# Mutating a minibinder against a spore coat enzyme

Our target was an enzyme component of the inner spore coat from Bacillales, or possibly one domain of it. Its site was mostly helical, with leucines and tyrosines lying among polar and charged residues, and loops supplying further aromatic side chains.

The target's sequence: MWFYEKALQFPVRVSKCDVRMAKFLFEAYGGPNGPLSQALCYLNQRYTMPPQVIAILNDIGTEELAHLEMVATMIYKLTKDATVEQLVDAGLGGYYAEHGRDLFYQNAQGVRWTASYIQAVGDPIANLNEDIALEERGRAMYQNLIDLTDDVDLQDALKFLRERDIVHSLRFREAVEILKGEEFETGKE

The starting minibinder, 92 residues long: SEIVEELRRLVDSYKPETKERLLELLEERVERAEEIAESGEEDPAEAADDVSFVSLAVILYAGKNDDVPLSSEDFFQLIRFLYRANRILSHH

Predicted complex (target, then binder):
């Protein structure tokens, strides 16, 4: 495996080959509510956001790229020993015909990732509220994925990702309050 | 910057031969940003911003235009450039 970092943000261990679960994890890898959408949304927004929140967007956006690496690693480890028959039986026959064993950015239903999933509307408060909602959808997505597996090691990694999205949602809520506080700071006392 | 102007020229005519040059420039630029950041003597932000902007623009352009060929390998390389650049920017 080719990594720029010494280790993943959180260890990814899997108990067994599980192609069905790998198919579901594509919802995180290339779906609208996963770390790819999150990272690109925040990193794109920062160019026009007020200075007080640029660091938050950089930090969370960069962390989401590390989460994307974790999800890719989950899919790889769950599928690396799978036969073509196992891939077909899990509903990945069409995927395999197009991509072989490569990872590609699509959701669990086979819809390719699209930049139409992310938002930038030119208003800092509206953008941050979208970011809050996106993190909440990510949290919900990870919970749904946790519900779909009995692999405790995989659940541990997915729970880590869910907790990070909870933290990110709270940090974006704080960013909203920072901007609103500056609008109404004068005259409070 | 010079990389941003090359991207604008490529937006209308992305090709395999210009892709290789673009990826080489991104690698050189991000390596330079990492060297600057490790030395601590200069601000790496300009070089890191160039890499982040170009990588992001190519990913988003390809994501909106299904006829633009971006292999999974190229996509992964661009994501890695984004990550390397934004690690530097987040430490500012």
């Amino acid at each position: 495996m080719w990594f720029y970092e010494k280790a993943l943000q959180f260890p990814v261990r899997v108990s067994k080959c599980d192609v069905r679960m790998a198919k579901f994890l594509f919802e995180a890898y290339g779906g609208p509510n996963g770390p790819l959408s999150q990272a690109l949304c925040y990193l794109n927004q920062r160019y026009t956001m007020p200075p007080q929140v640029i660091a938050i967007l950089n930090d969370i956006g960069t962390e989401e790229l590390a989460h994307l690496e974790m999800v890719a690693t989950m899919i790889y480890k769950l599928t690396k020993d799978a036969t073509v028959e196992q891939l077909v039986d899990a509903g990945l026959g069409g995927y395999y015909a197009e991509h072989g064993r490569d990872l590609f950015y699509q959701n669990a239903q086979g819809v390719r990732w699209t930049a139409s999933y992310i938002q930038a509307v030119g208003d800092p408060i509206a953008n941050l509220n979208e970011d809050i909602a996106l993190e909440e959808r990510g949290r919900a997505m990870y919970q749904n994925l946790i519900d779909l597996t009995d692999d405790v090691d995989l659940q541990d990694a997915l729970k880590f990702l869910r907790e990070r999205d909870i933290v990110h949602s709270l940090r974006f809520r704080e960013a909203v309050e920072i901007l609103k506080g500056e609008e109404f700071e004068t005259g409070k006392e | 910057s010079e990389i941003v102007e090359e991207l604008r020229r490529l937006v209308d005519s992305y090709k395999p031969e210009t892709k290789e040059r673009l990826l080489e420039l991104l690698e050189e630029r991000v390596e330079r940003a990492e060297e600057i950041a490790e030395s601590g003597e200069e601000d790496p932000a300009e070089a890191a911003d160039d890499v982040s902007f170009v990588s992001l623009a190519v990913i988003l352009y390809a994501g909106k235009n299904d006829d633009v060929p971006l292999s999974s390998e190229d996509f992964f390389q661009l994501i890695r450039f984004l990550y390397r650049a934004n690690r530097i920017l987040s430490h500012h």

The binder met this site with its third and fourth helices. Each variant was made from the best design so far, which we'll call the parent, and compared with it. Mutations were always in the binder. All structures and binding effects here were computed, and only experiments could confirm them.

## Leucine 60 to isoleucine, leucine 82 to alanine

Leu60, on helix 3, rested against target Leu40 and Asn44, while Leu82, on helix 4, touched target Leu43 and Leu65. In the prediction, changing them to isoleucine and alanine appeared detrimental to binding. No reliable bound structure emerged, but moving one branch point and cutting back the other side chain may have loosened the hydrophobic packing.

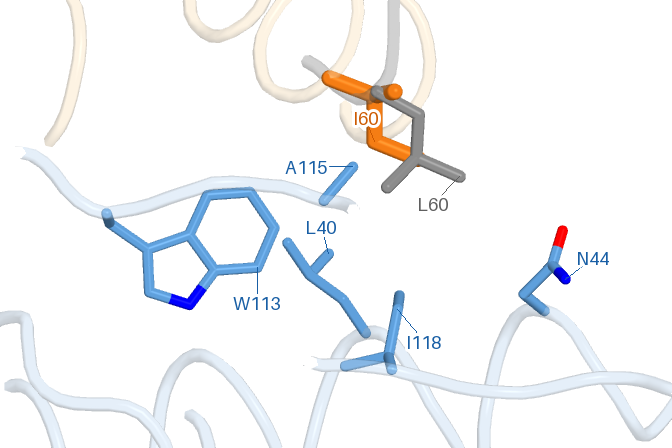
Leucine 60 to isoleucine, with the old side chain gray, the new one orange, and target residues, including Leu40 and Asn44, blue. Throughout, dashed lines are the polar contacts of just the one model drawn; only those that persist from model to model count as bonds in the text.

## Serine 52 to phenylalanine, phenylalanine 53 to tryptophan

On helix 3, Ser52 hydrogen-bonded to target Arg46, and Phe53 lay against target Tyr47. With phenylalanine and tryptophan in their places, predicted binding came out weaker than for the parent. The binder's placement was uncertain. A phenylalanine side chain cannot make serine's hydrogen bond, though either mutation could have been responsible.

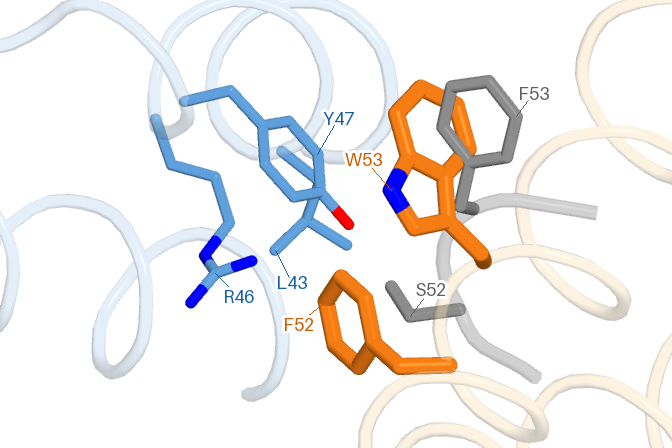
Serine 52 to phenylalanine and phenylalanine 53 to tryptophan, beside target Leu43, Arg46 and Tyr47.

## Leucine 56 to phenylalanine, leucine 89 to isoleucine

Leu56, on helix 3, sat against target Leu40 and Leu43, whereas Leu89, on helix 4, only grazed target Arg46 and Asn58. For the variant carrying Phe56 and Ile89, predicted affinity fell relative to the parent. Its contacts could not be trusted, so crowding by the new ring remained a guess.

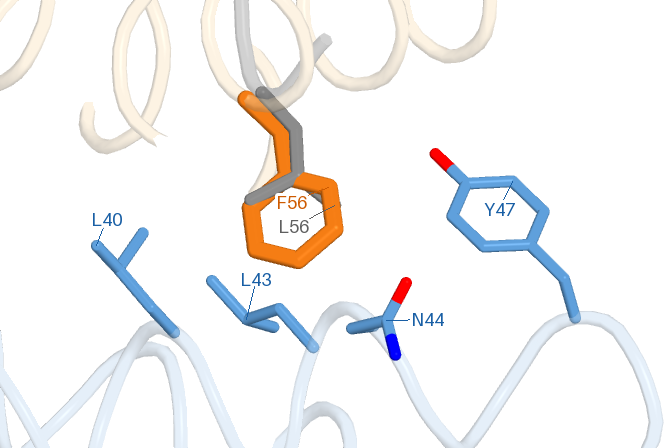
Leucine 56 to phenylalanine, with target Leu40, Leu43, Asn44 and Tyr47.

## Serine 72 to glycine, asparagine 86 to aspartate

On helix 4, Ser72 touched target Phe104, and Asn86 met target Leu43 and Thr62, hydrogen-bonding to Arg46 and, through its own backbone, to Thr62. Glycine and aspartate here appeared to harm modelled binding. No convincing complex formed. Glycine may have destabilized the helix, or a charge may have been costly beside the target's leucine.

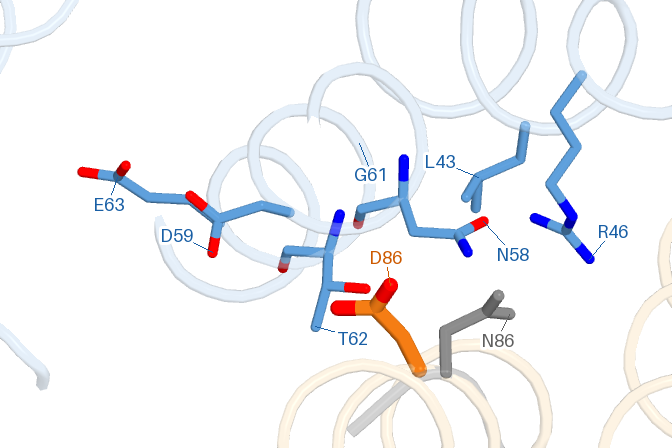
Asparagine 86 to aspartate, overlaid on the parent's pose near target Leu43, Arg46 and Thr62.

## Leucine 56 to lysine, leucine 82 to valine

Both binder leucines touched target Leu43, with Leu56 also reaching target Leu40 and Leu82 reaching target Leu65. With lysine and valine substituted, computed binding came out weaker than the parent's. The binder found no clear position, and the added charge could not be separated from the shortened side chain.

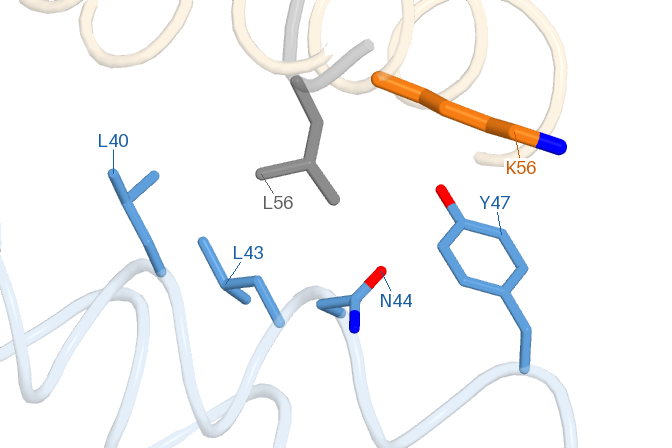
Leucine 56 to lysine, superimposed on the parent's pose beside target Leu40 and Leu43.

## Leucine 56 to lysine

Now take the lysine alone, again replacing the leucine against target Leu40 and Leu43. For this variant, expected affinity dropped below the parent's. There was no dependable structure to inspect, but the lysine was sufficient for a loss, probably because burying a charge against leucines means stripping away its water.

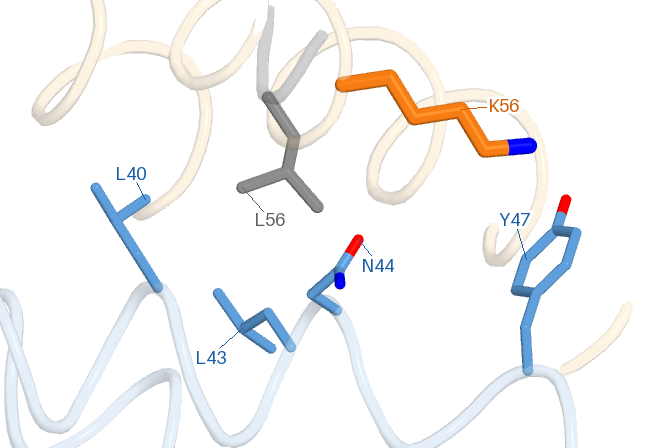
Leucine 56 to lysine, among target Leu40, Leu43, Asn44 and Tyr47.

## Leucine 56 to tryptophan, arginine 80 to leucine

Leu56 covered those same target leucines, and Arg80, on helix 4, leaned on target Trp2 and Tyr4. Introducing Trp56 and Leu80 appeared unfavorable for predicted binding. The bound arrangement was unresolved. Tryptophan may have been too bulky, although losing the arginine could also have mattered.

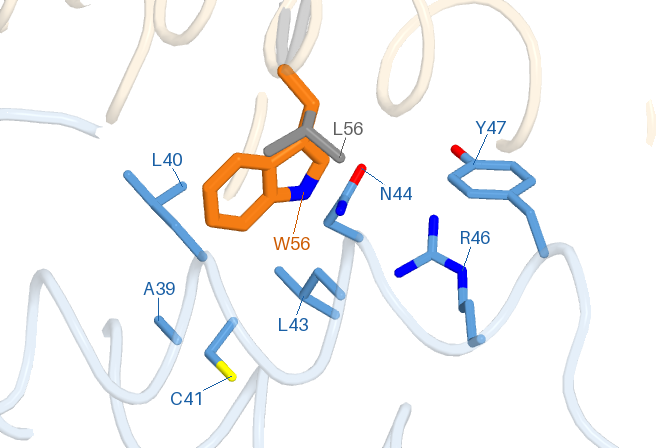
Leucine 56 to tryptophan, laid onto the parent's pose near target Leu40, Leu43 and Tyr47.

## Serine 52 to arginine, leucine 60 to glutamate

Recall that Ser52 bonded to target Arg46, and Leu60 touched target Leu40 and Asn44. With arginine and glutamate there, modelled binding came out weaker than for the parent. No trustworthy interface emerged. Plausibly, the new arginine repelled the target's, or glutamate was a poor partner for a leucine.

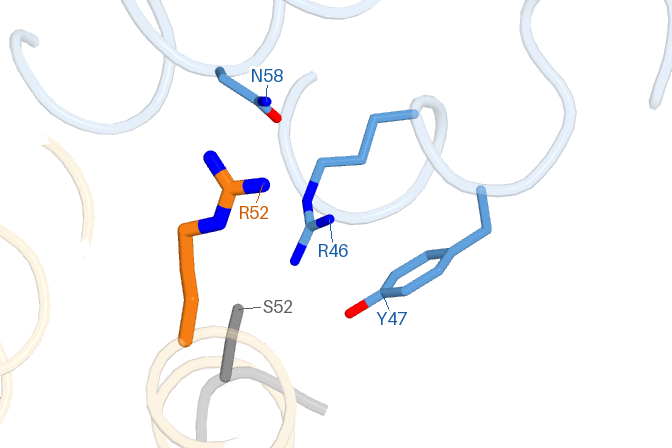
Serine 52 to arginine, with target Arg46, Tyr47 and Asn58.

## Leucine 60 to tyrosine

Here only Leu60, the neighbor of target Leu40 and Asn44, changed. For the tyrosine variant, computed affinity fell relative to the parent. The binder could not be placed with confidence, and the likely reading was that a long, rigid ring fitted this spot less well than leucine.

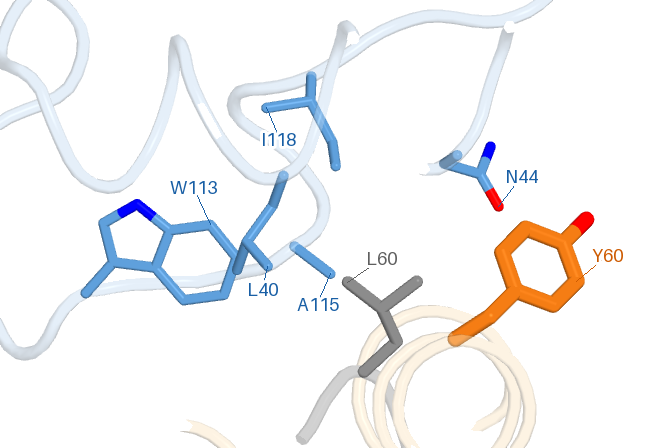
Leucine 60 to tyrosine, near target Leu40, Asn44 and Trp113.

## Leucine 60 to glycine, asparagine 86 to phenylalanine

Leu60 lay on target Leu40 and Asn44, and Asn86 engaged target Leu43, Arg46 and Thr62. Mutating them to glycine and phenylalanine appeared detrimental to computed binding. The geometry was left in doubt. Glycine removes the side chain and tends to weaken helices, which might have sufficed whatever phenylalanine did.

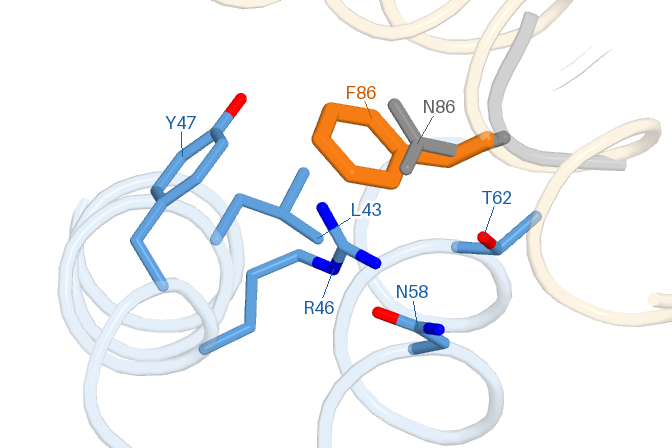
Asparagine 86 to phenylalanine, beside target Leu43, Arg46 and Thr62.

## Tyrosine 83 to glutamine, serine 90 to leucine

On helix 4, Tyr83 pressed against target Thr62 and Leu65, while Ser90 merely brushed target Asn58, Asp59 and Thr62. With glutamine and leucine, predicted binding came out below the parent's, so the starting design remained the parent. No contacts could be assigned reliably, but losing the aromatic surface was one possible cause.

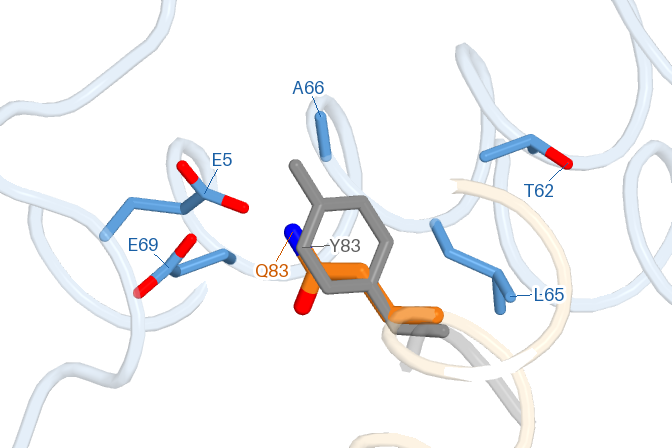
Tyrosine 83 to glutamine, overlaid on the parent's pose near target Glu5, Thr62 and Leu65.

## Lysine 19 to isoleucine, serine 90 to asparagine

Lys19, on helix 2, had no lasting contact with the target, and Ser90 only just reached target Asn58, Asp59 and Thr62. For the variant with Ile19 and Asn90, predicted affinity rose, and it became the parent.

Asn90 packed against target Asn58 and hydrogen-bonded to it, while Ile19 still made no steady contact. Elsewhere, binder Gly63 and target Ala115 gained a hydrogen bond between their backbones, and binder Ser72 bonded to the backbone of target Leu103. Asparagine's longer polar reach was the likelier explanation, but neither mutation was tested alone.

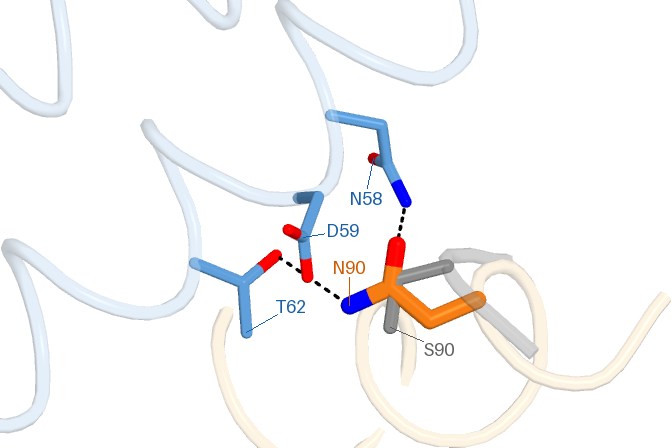
Serine 90 to asparagine, with target Asn58, Asp59 and Thr62.

## Phenylalanine 76 to tryptophan

Phe76, on helix 4, rested on target Tyr29. In the prediction, tryptophan here appeared highly beneficial to binding, and it was carried forward.

Trp76 kept that contact, added a hydrogen bond to Tyr29, and reached target Trp2, Leu68 and Ala72. Why might that help? The larger ring probably covered hydrophobic surface that phenylalanine left open, and its ring nitrogen supplied a donor that phenylalanine lacks. Elsewhere, binder Asp49 gained a salt bridge with target Arg46, while binder Asn86 lost its bond to that arginine and binder Ile59 lost touch with target Leu40.

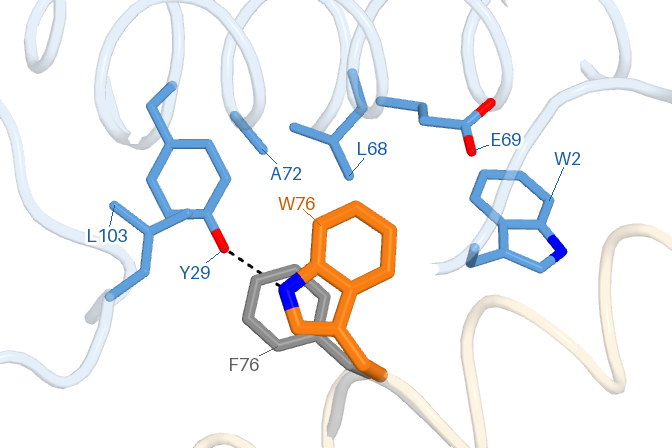
Phenylalanine 76 to tryptophan, among target Trp2, Tyr29, Leu68 and Ala72.

## Asparagine 86 to threonine, asparagine 90 to tyrosine

In this parent, Asn86 touched target Leu43 and Thr62 and hydrogen-bonded to Asn58. Binder Asn90 bonded to target Asn58, Thr62 and the backbone of Asp59. With threonine and tyrosine, modelled binding came out weaker than for the parent.

Thr86 still touched target Leu43 and bonded to Thr62 and, through its own backbone, to Asn58. Tyr90 simply lay against target Asp59, and binder Asp49 lost its salt bridge. Giving up the hydrogen bonds at position 90 may have contributed.

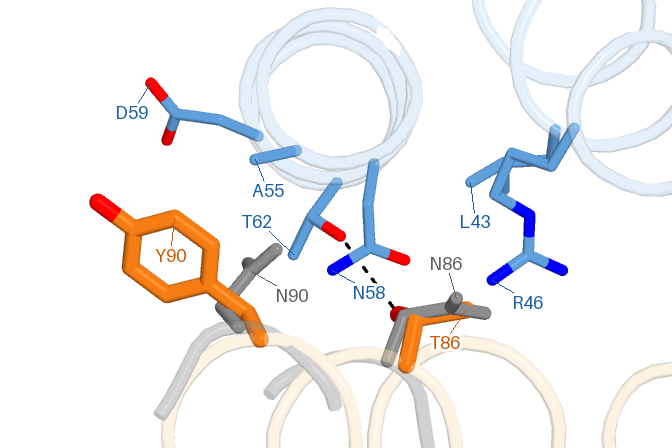
Asparagine 86 to threonine and asparagine 90 to tyrosine, near target Leu43, Asn58, Asp59 and Thr62.

## Arginine 80 to lysine, asparagine 86 to methionine

Arg80 now leaned on target Trp2, and Asn86 still met target Leu43, Asn58 and Thr62. For the variant with Lys80 and Met86, computed affinity rose above the parent's, and both mutations were kept.

Lys80 touched target Phe3, while Met86 lay across target Leu43, Arg46, Asn58 and Thr62. Flexible, nonpolar methionine may have fitted well enough to outweigh a lost hydrogen bond, though the lysine's share was unknown.

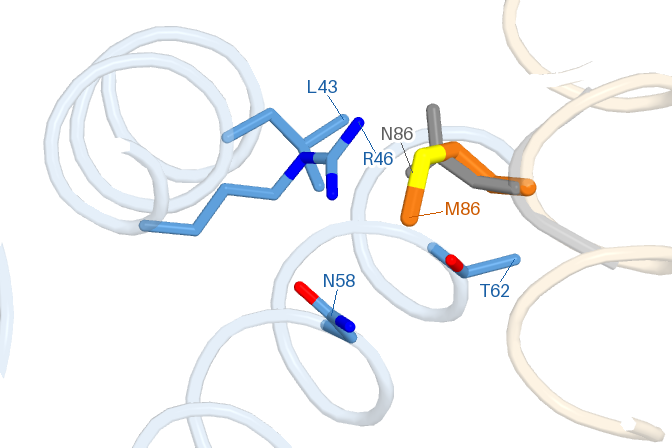
Asparagine 86 to methionine, with target Leu43, Arg46, Asn58 and Thr62.

## Isoleucine 79 to tyrosine, methionine 86 to leucine

Ile79, on helix 4, nestled among target Phe3, Leu65 and Leu68, and Met86 held the contacts just described. Tyrosine and leucine in their places appeared severely detrimental to predicted binding. No credible bound structure remained. Tyrosine may have overfilled a hydrophobic space, or branched leucine may have fitted less well than methionine.

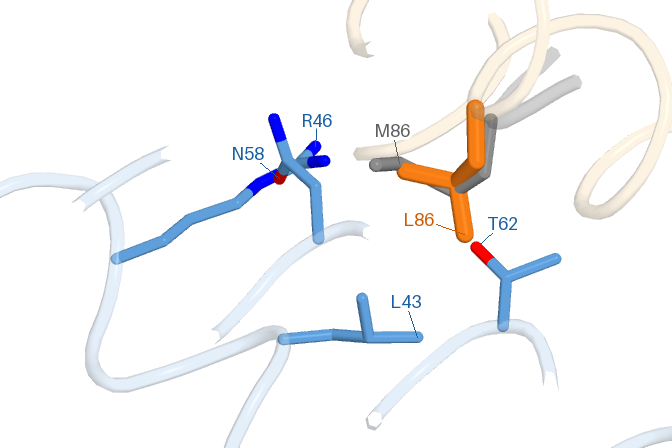
Methionine 86 to leucine, beside target Leu43, Arg46, Asn58 and Thr62.

## Phenylalanine 53 to glutamine

Phe53 lay against target Tyr47. With glutamine there, expected binding came out weaker than for the parent. Gln53 still touched that tyrosine, which suggested that the kind of contact mattered: a polar amide probably offered poorer packing than a phenyl ring.

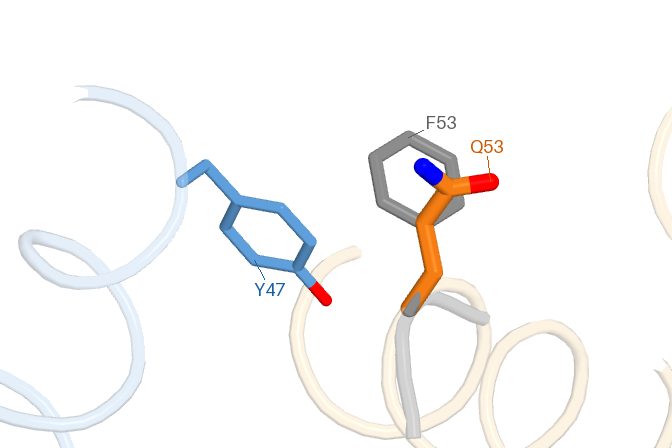
Phenylalanine 53 to glutamine, next to target Tyr47.

## Serine 72 to alanine

Ser72 touched target Asp102 and hydrogen-bonded to the backbone of target Leu103. For the alanine variant, predicted affinity stayed about level, and the parent was retained. Ala72 kept the Asp102 contact without the hydrogen bond, while binder Phe75 lost touch with target Leu68, and binder Trp76 with target Glu69. Perhaps these interactions mattered little, or alanine's preference for helices compensated.

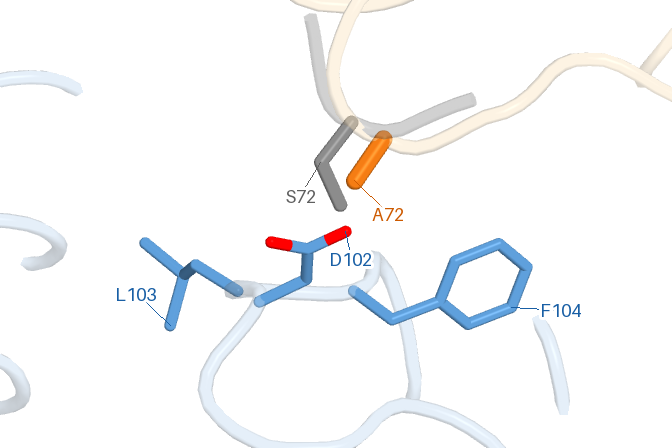
Serine 72 to alanine, with target Asp102, Leu103 and Phe104.

## The mutations carried forward

The best design combined lysine 19 to isoleucine, phenylalanine 76 to tryptophan, arginine 80 to lysine, asparagine 86 to methionine and serine 90 to asparagine. Its interface was confidently modelled, and its predicted binding was far better than the starting design's.

Its sequence: SEIVEELRRLVDSYKPETIERLLELLEERVERAEEIAESGEEDPAEAADDVSFVSLAVILYAGKNDDVPLSSEDFWQLIKFLYRAMRILNHH

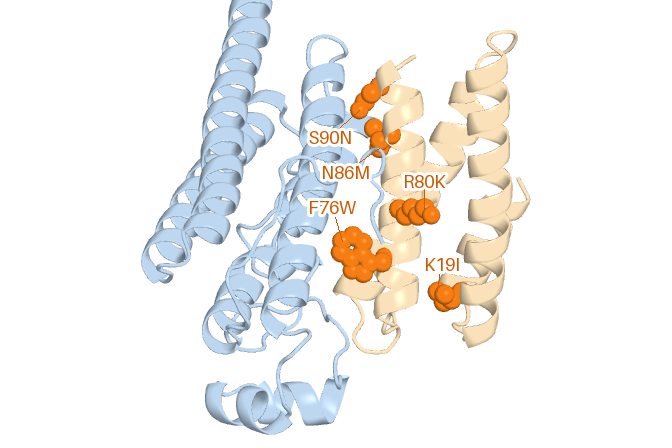
The whole final complex, with the target pale blue, the binder pale orange, and side chains that differ from the start as orange spheres.

So what did this target want? The predictions favored a hydrophobic center, with binder Leu56 and Leu60 against target Leu40, and binder Phe75, Ile79, Leu82 and Tyr83 across target Leu36, Leu43, Leu65 and Leu68. The clearest single gain came from tryptophan at 76, which combined broad packing with a hydrogen bond to target Tyr29. Phenylalanine was preferred to glutamine at 53. Flexible methionine at 86 and polar asparagine at 90 were also favored, though each arrived with another mutation.

Around that center, the favored design paired binder Asp49 and Ser52 with target Arg46, binder Asp66 with target Arg112, and binder Arg87 with target Glu5, although these salt bridges were never tested directly. Position 72 accepted serine or alanine.

The predictions argued most directly against lysine at 56, tyrosine at 60 and glutamine at 53. Paired mutations cautioned, less firmly, against rings at 56 or 79, bulk at 52 or 90, and smaller side chains at 82 or 83. Overall, they favored keeping the central leucines and adding size where a side chain could reach a chemically suitable partner.